# Design review: a nanobody against a bacterial SnoaL-like domain-containing protein

The target is a SnoaL-like domain-containing protein from bacteria.

Target sequence: MHQHSTAALDTALAYHRAWTGRDFDTAMRHVAGGIVCHAPAGRIDGADAFRAFMEPFSRILVGSAVLSAFGDATTALLMYDTETVPVPHAPAAEHLTVHDGRITQLRIIFDRTPFEQARTARDEGKL

Starting nanobody, numbered sequentially rather than by an antibody scheme: QVQLVETGGGLVQPGGSLRLSCTASGFTGRVLSMYWVRQAPGKGLEWLSEINQSSNKTSYADSVKGRFTISRDNAKNTLYLQMNSLQPDDTAVYFCAKNVEIDEVLQTTRSYWGQGTQVTVSS

Folding the sequences together gives this model.
Amino acid sequence: MHQHSTAALDTALAYHRAWTGRDFDTAMRHVAGGIVCHAPAGRIDGADAFRAFMEPFSRILVGSAVLSAFGDATTALLMYDTETVPVPHAPAAEHLTVHDGRITQLRIIFDRTPFEQARTARDEGKL
Amino acid sequence: QVQLVETGGGLVQPGGSLRLSCTASGFTGRVLSMYWVRQAPGKGLEWLSEINQSSNKTSYADSVKGRFTISRDNAKNTLYLQMNSLQPDDTAVYFCAKNVEIDEVLQTTRSYWGQGTQVTVSS
Repeated sequence: MHQHSTAALDTALAYHRAWTGRDFDTAMRHVAGGIVCHAPAGRIDGADAFRAFMEPFSRILVGSAVLSAFGDATTALLMYDTETVPVPHAPAAEHLTVHDGRITQLRIIFDRTPFEQARTARDEGKL
Repeated sequence: QVQLVETGGGLVQPGGSLRLSCTASGFTGRVLSMYWVRQAPGKGLEWLSEINQSSNKTSYADSVKGRFTISRDNAKNTLYLQMNSLQPDDTAVYFCAKNVEIDEVLQTTRSYWGQGTQVTVSS
């Protein structure tokens, strides 16, 4: 039996399962208080701001599936599909850095444009 | 075949109460949470309340906190929303939903929604 660490991957998958399962208290147990998140709209500092960013997104999620996940002791990469109410096909990728079982840095890549277009249409009554 | 059916909607005067029910059938996989959303005329969907299956923790949107209560009866596979102190702004189609883990290894989840029930609050 060979030995190699996937501690960051395990943490990232536990975090991902929890937030896509709409259990944000459990998800936040995997997040460091000083987390730095790089999202398409900008940098998010700290666990409270991070939760305020991510928890509302989980509430519009109607489906998700991990396409690929890789990692070692400190780094994880996830690519996944989402289906949301306003945007039926919203793929995303995440690069996560993990220390002591907690995510300290997270970079999220996704296309904001469909979400902005859906929000604008809703505000104008077009749904 | 997965099915959720909402009942209990109707016309009610301001200040009144209604209890919505949502009965589910045909589910496979592990239920993670159950929740209510609504859609007022000409508006987007608004998440209202949610109960986590494993922890039984409940959560509410600020707009309904103190007036609405989510509960469930697992033996009847039924989710409830007790709505008190209803106001005209509560007029909407109300949907129940279940979020289910379909594949743990691939971490695949999906929410299933009912067809909705109309609630109208007017004097």

Every structure here is predicted, and every binding outcome is computed from those structures rather than measured.

## Round 1: Arg30Tyr

Arg30, in the binder's CDR1, lies close to another positive side chain, Arg17 on a target helix. This round replaces it with tyrosine.

The predicted effect is negative, and the starting design remains the parent sequence. The variant cannot be placed reliably on the target. Removing a like charge might be expected to help, so the contacts do not explain this result.

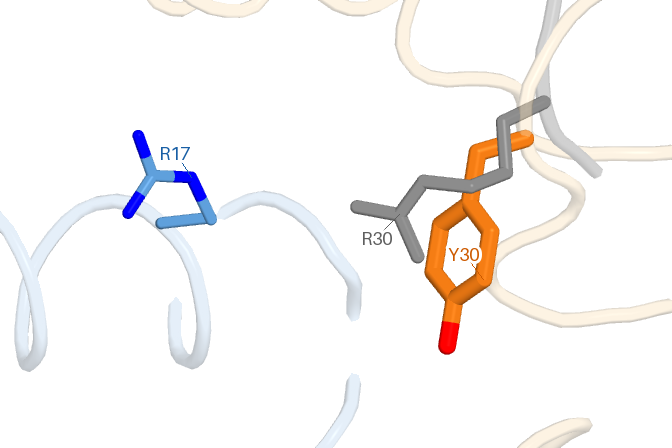
Arg30Tyr beside target Arg17, with the old side chain in gray, the new one in orange and the target in blue. The close-ups each come from a single predicted structure, whose polar contacts are dashed; the description keeps to bonds found in a majority of the models.

## Round 2: Asn99Arg and Leu106Phe

Both changes fall in the binder's CDR3. Asn99 rests against target Arg22, while Leu106 makes a main-chain hydrogen bond with Val66 on a target strand.

The modelled interaction gets much weaker, and neither change is kept. No dependable pose emerges. An arginine beside target Arg22 could bring repulsion and crowding, but its effect cannot be separated from that of the phenylalanine.

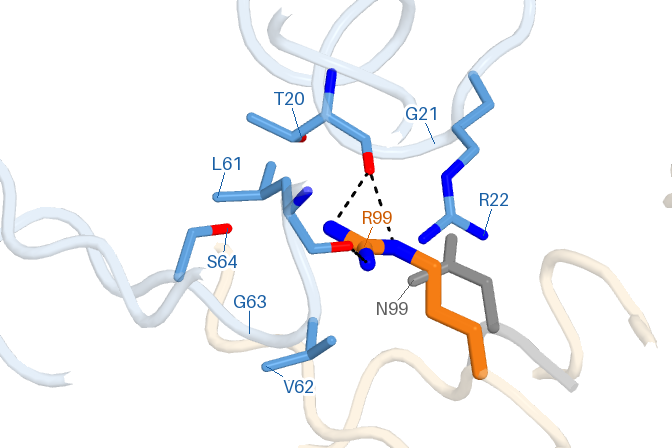
Asn99Arg with target Thr20 to Arg22 and Leu61 to Ser64.

## Round 3: Arg30Gly and Glu104Met

These changes remove charges near target Arg17. Binder Arg30 is its like-charged neighbour, and CDR3 Glu104 lies against it and forms a salt bridge.

Together they weaken the modelled interaction, so the parent sequence stands. The new contacts are uncertain. Losing the salt bridge is a plausible cost, although round 1 suggests that losing Arg30 may also contribute.

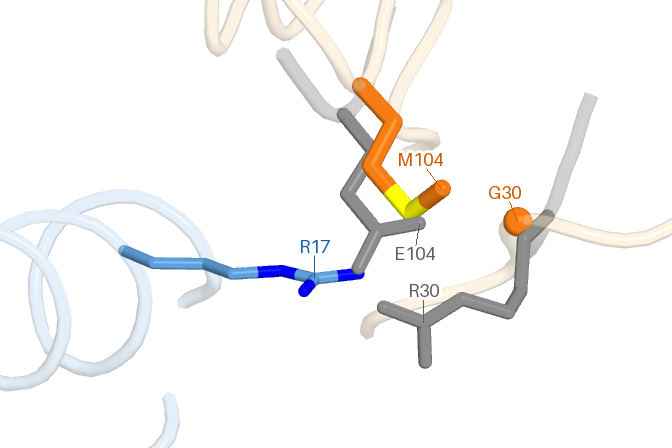
Arg30Gly and Glu104Met around target Arg17.

## Round 4: Tyr35Glu

The binder's CDR1 Tyr35 lies against Arg22, in a target loop. Glutamate exchanges its aromatic ring for a negative charge.

The predicted effect is strongly negative, and tyrosine stays. With no trustworthy pose, there is no evidence of a new salt bridge. Target Arg22 already pairs with binder Glu50, so a broad ring may serve it better than another acid.

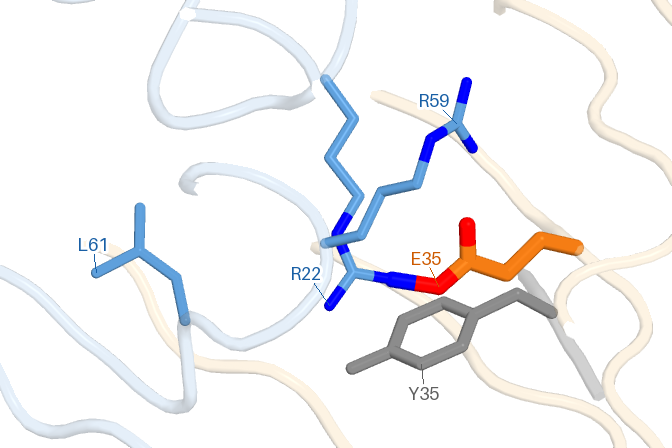
Tyr35Glu with target Arg22, Arg59 and Leu61.

## Round 5: Lys57His

Histidine replaces Lys57 in the binder's CDR2. The lysine touches target Asp25 and forms a salt bridge with it, while also lying near the positive charge of target Arg51.

A much weaker modelled interaction follows, and the change is dropped. Where the histidine sits is unresolved. It is shorter than lysine and mostly neutral, so it probably cannot maintain the salt bridge.

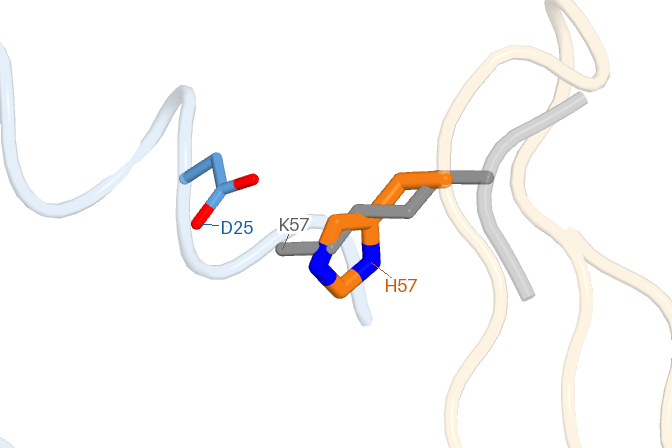
Lys57His next to target Asp25.

## Round 6: Thr109Ser

In the binder's CDR3, Thr109 touches target Thr20 and hydrogen bonds to target Ser64, both between backbones and through a side chain. Serine retains the hydroxyl and gives up the methyl group.

The change has a negative predicted effect and is not carried forward. The variant's pose is uncertain, but the methyl may supply useful packing. Threonine's branching at the beta carbon also favors the extended backbone suited to pairing with a strand.

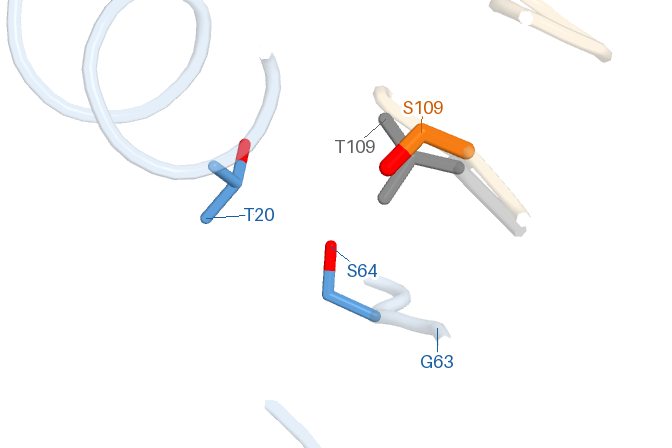
Thr109Ser with target Thr20, Gly63 and Ser64.

## Round 7: Ser111Asn

Binder Ser111, also in CDR3, sits against Val62 of the target strand, and their backbones share a hydrogen bond. Asparagine is a longer polar replacement.

The modelled interaction becomes far weaker, leaving the parent sequence as it is. No reliable contacts are available for asparagine. A likely difficulty is limited room where the two backbones meet.

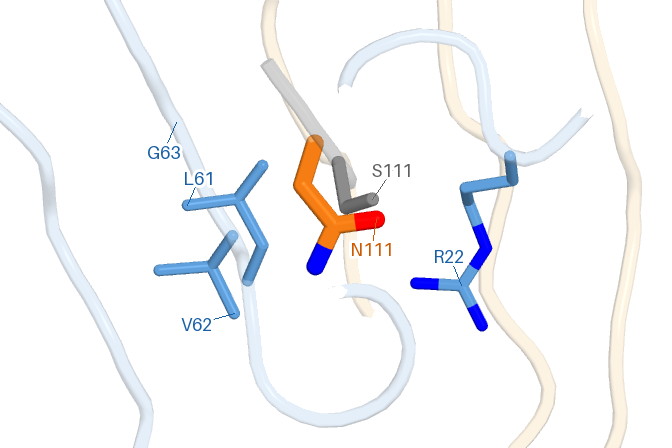
Ser111Asn laid onto the parent sequence's pose, with target Arg22, Leu61, Val62 and Gly63.

## Round 8: Ser111Val

The same serine becomes valine, putting a compact hydrophobic group at the position that touches target Val62.

The predicted effect is again strongly negative, and serine is retained. The complex has no well-defined arrangement. Valine usually suits strands, so the result suggests that even modest extra bulk, or loss of the hydroxyl, is costly here.

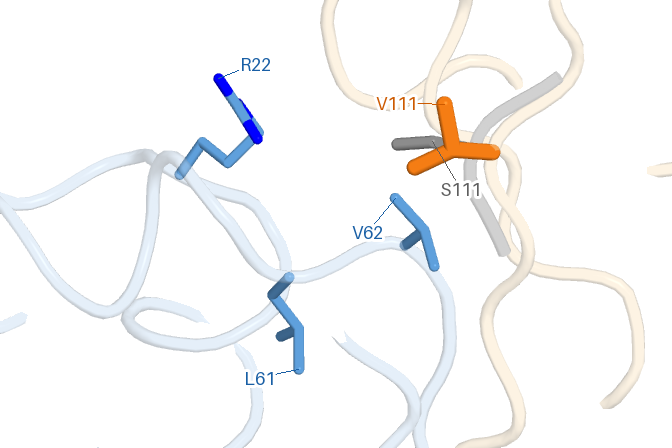
Ser111Val with target Arg22, Leu61 and Val62.

## Round 9: Ser111Tyr

Tyrosine takes the place of binder Ser111 beside target Val62, carrying a hydroxyl at the end of a large ring.

This too makes the modelled interaction much weaker and is set aside. The ring cannot be positioned with confidence. Asparagine, valine and tyrosine differ in chemistry but are all larger than serine, making size the simplest shared explanation.

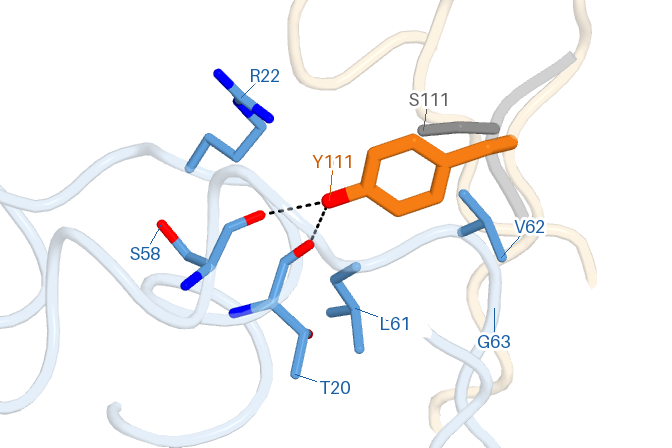
Ser111Tyr among target Thr20, Arg22, Ser58 and Leu61 to Gly63.

## Round 10: Gln107Leu and Thr109Val

Two polar residues in the binder's CDR3 become hydrophobic. Gln107 lies against target Leu13 and Arg17 and hydrogen bonds to their backbone. Thr109 touches target Thr20 and bonds to Ser64.

The predicted effect is positive, and the pair enters the parent sequence. Leu107 loses glutamine's hydrogen bonds but nestles among target Leu13, His16, Arg17 and Val66, spanning helix and strand. Val109 keeps the Thr20 contact and the backbone bond to Ser64, trading the side-chain bond for close packing against that residue.

Broader nonpolar contact probably outweighs the lost bonds. Valine also preserves the branching that serine lacks in round 6, though neither change can be credited alone.

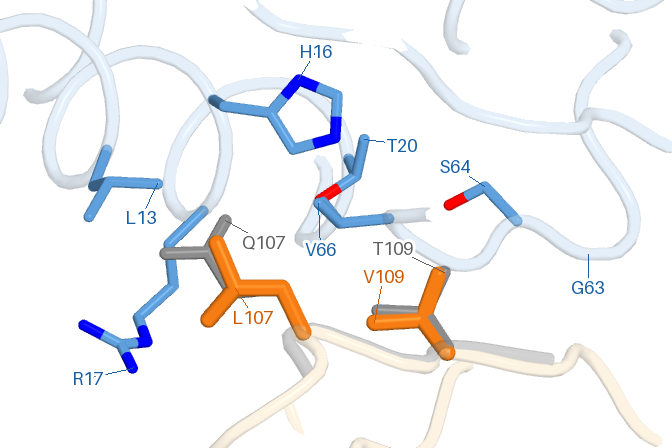
Gln107Leu and Thr109Val with target Leu13, His16, Arg17, Thr20, Gly63, Ser64 and Val66.

## Round 11: Tyr35Phe and Ser59Phe

Binder Tyr35, which leans on target Arg22, loses its hydroxyl. The binder's CDR2 Ser59, which has no consistent target contact, gains an aromatic ring.

Against the updated parent sequence, the modelled interaction is far weaker, and both changes are discarded. The prediction settles on no clear pose. The tyrosine hydroxyl may matter, the bulk at position 59 may interfere, or both.

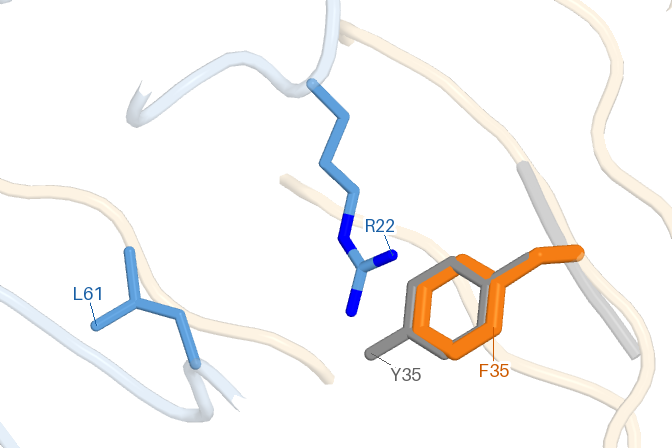
Tyr35Phe with target Arg22 and Leu61.

## Round 12: Arg110Ile

Isoleucine replaces Arg110 in the binder's CDR3. This arginine forms a salt bridge with target Glu83 in the starting design, but in the current parent sequence it only grazes target Val62 and Gly63.

The predicted effect is large and negative, so arginine stays. Isoleucine's contacts cannot be assigned, and arginine's slight ones do not account for such a loss.

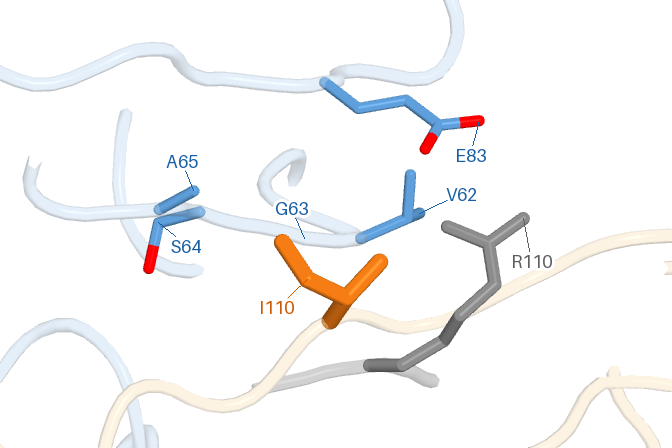
Arg110Ile with target Val62 to Ala65 and Glu83.

## Round 13: Arg110Asn

Binder Arg110, at the fringe of target Val62 and Gly63, now becomes the short, polar asparagine.

The modelled interaction weakens sharply, and the parent sequence is unchanged. There is no reliable pose to inspect. Because a polar replacement also fares poorly, isoleucine's hydrophobicity is unlikely to be the whole explanation for round 12.

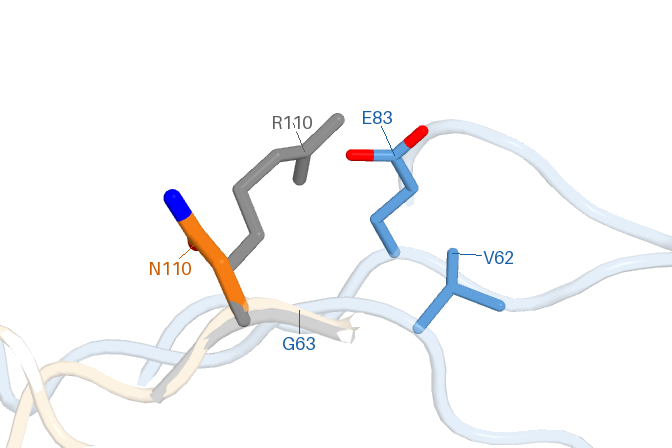
Arg110Asn with target Val62, Gly63 and Glu83.

## Round 14: Arg110Met

Methionine offers much of the length and flexibility of binder Arg110 near target Val62 and Gly63, without the charge.

A strongly negative predicted effect rules it out, and its placement is uncertain. All three replacements remove the positive charge, so attraction to target Glu83 may matter even without a persistent salt bridge.

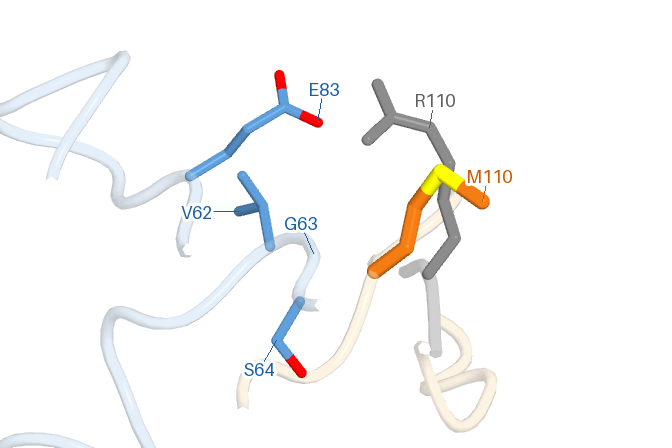
Arg110Met laid onto the parent sequence's pose, with target Val62, Gly63, Ser64 and Glu83.

## Round 15: Tyr35Asn

Asparagine replaces binder Tyr35 beside target Arg22, keeping a capacity for hydrogen bonding in a much shorter side chain.

The modelled interaction gets far weaker, and tyrosine is kept. The variant yields no credible pose. Every variant at this position fits a need for both the ring and its hydroxyl, although the phenylalanine result is confounded by a second change.

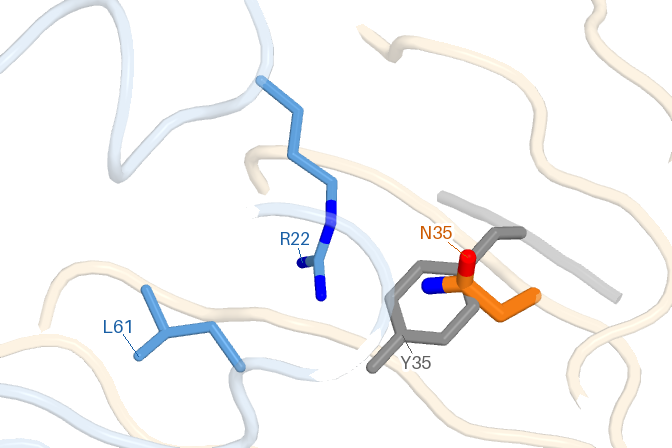
Tyr35Asn with target Arg22 and Leu61.

## Round 16: Asn99Leu

The binder's CDR3 Asn99, in contact with target Arg22, becomes leucine, which is similar in shape but nonpolar.

The modelled interaction gets stronger, and Leu99 joins the parent sequence. It touches target Gly21 as well as Arg22, and elsewhere binder Lys57 regains close contact with target Asp25. Glycine leaves its backbone exposed and arginine has a hydrocarbon stem, so this surface probably suits leucine better than an amide, or the arginine tried in round 2.

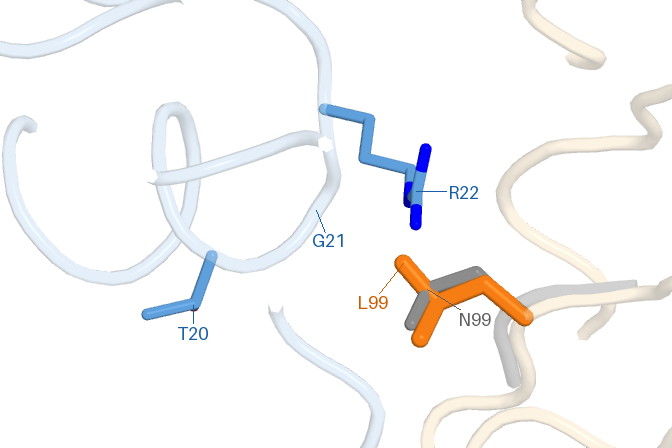
Asn99Leu with target Thr20, Gly21 and Arg22.

## Round 17: Asn52Leu

In the binder's CDR2, Asn52 rests against Asp23 of the target loop. It is changed to leucine.

The predicted effect is positive, and the change is carried forward. Leu52 keeps the Asp23 contact and also reaches target Arg22, while binder Ser33 loses its contact with that arginine. Leucine may cover the nonpolar parts of this loop better than the asparagine and serine together.

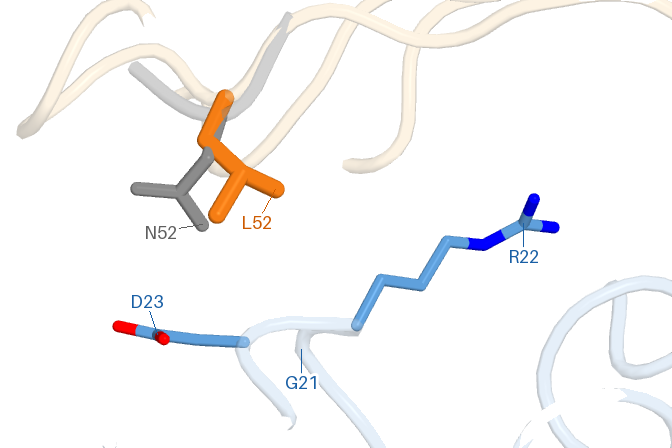
Asn52Leu with target Gly21, Arg22 and Asp23.

## The resulting design

The best design carries Asn52Leu, Asn99Leu, Gln107Leu and Thr109Val. Its modelled interaction is far stronger than the starting design's, and its interface is predicted with confidence.

Final sequence: QVQLVETGGGLVQPGGSLRLSCTASGFTGRVLSMYWVRQAPGKGLEWLSEILQSSNKTSYADSVKGRFTISRDNAKNTLYLQMNSLQPDDTAVYFCAKLVEIDEVLLTVRSYWGQGTQVTVSS

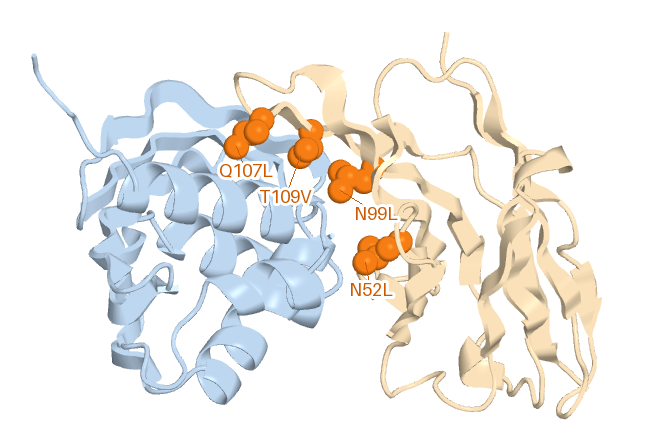
The whole final complex, with the target in pale blue, the binder in pale orange and the side chains that differ from the start as orange spheres.

## What this target wants from a binder

The predictions favor a CDR3 that runs along the target strand, with binder Leu106, Val109 and Ser111 bonding through their backbones to target Val66, Ser64 and Val62. Position 111 appears to need a small residue, 110 a positive one such as arginine, and 109 a beta-branched one. Leucine at 107, tested only together with Val109, fits between the target's helix and strand.

Target Arg22 is the other focus. In the final model it forms a salt bridge with binder Glu50, touches and hydrogen bonds to Tyr35, and contacts Leu52 and Leu99. The predictions favor keeping these polar partners and placing medium-sized hydrophobic residues around them.

Binder Lys57 pairs with target Asp25 and appears to need its long, charged side chain. Other modelled contacts remain untested: binder Glu101 with target Arg17, and framework Leu45, Trp47 and Trp113 with the target surface formed by Arg59, Val62 and Val85.

The predictions disfavor enlarging binder Ser111, trimming position 109 to serine, and replacing Tyr35, Lys57 or Arg110. They also caution against removing a residue only because its contacts look sparse or unfavorable, as those of binder Arg110 and Arg30 do.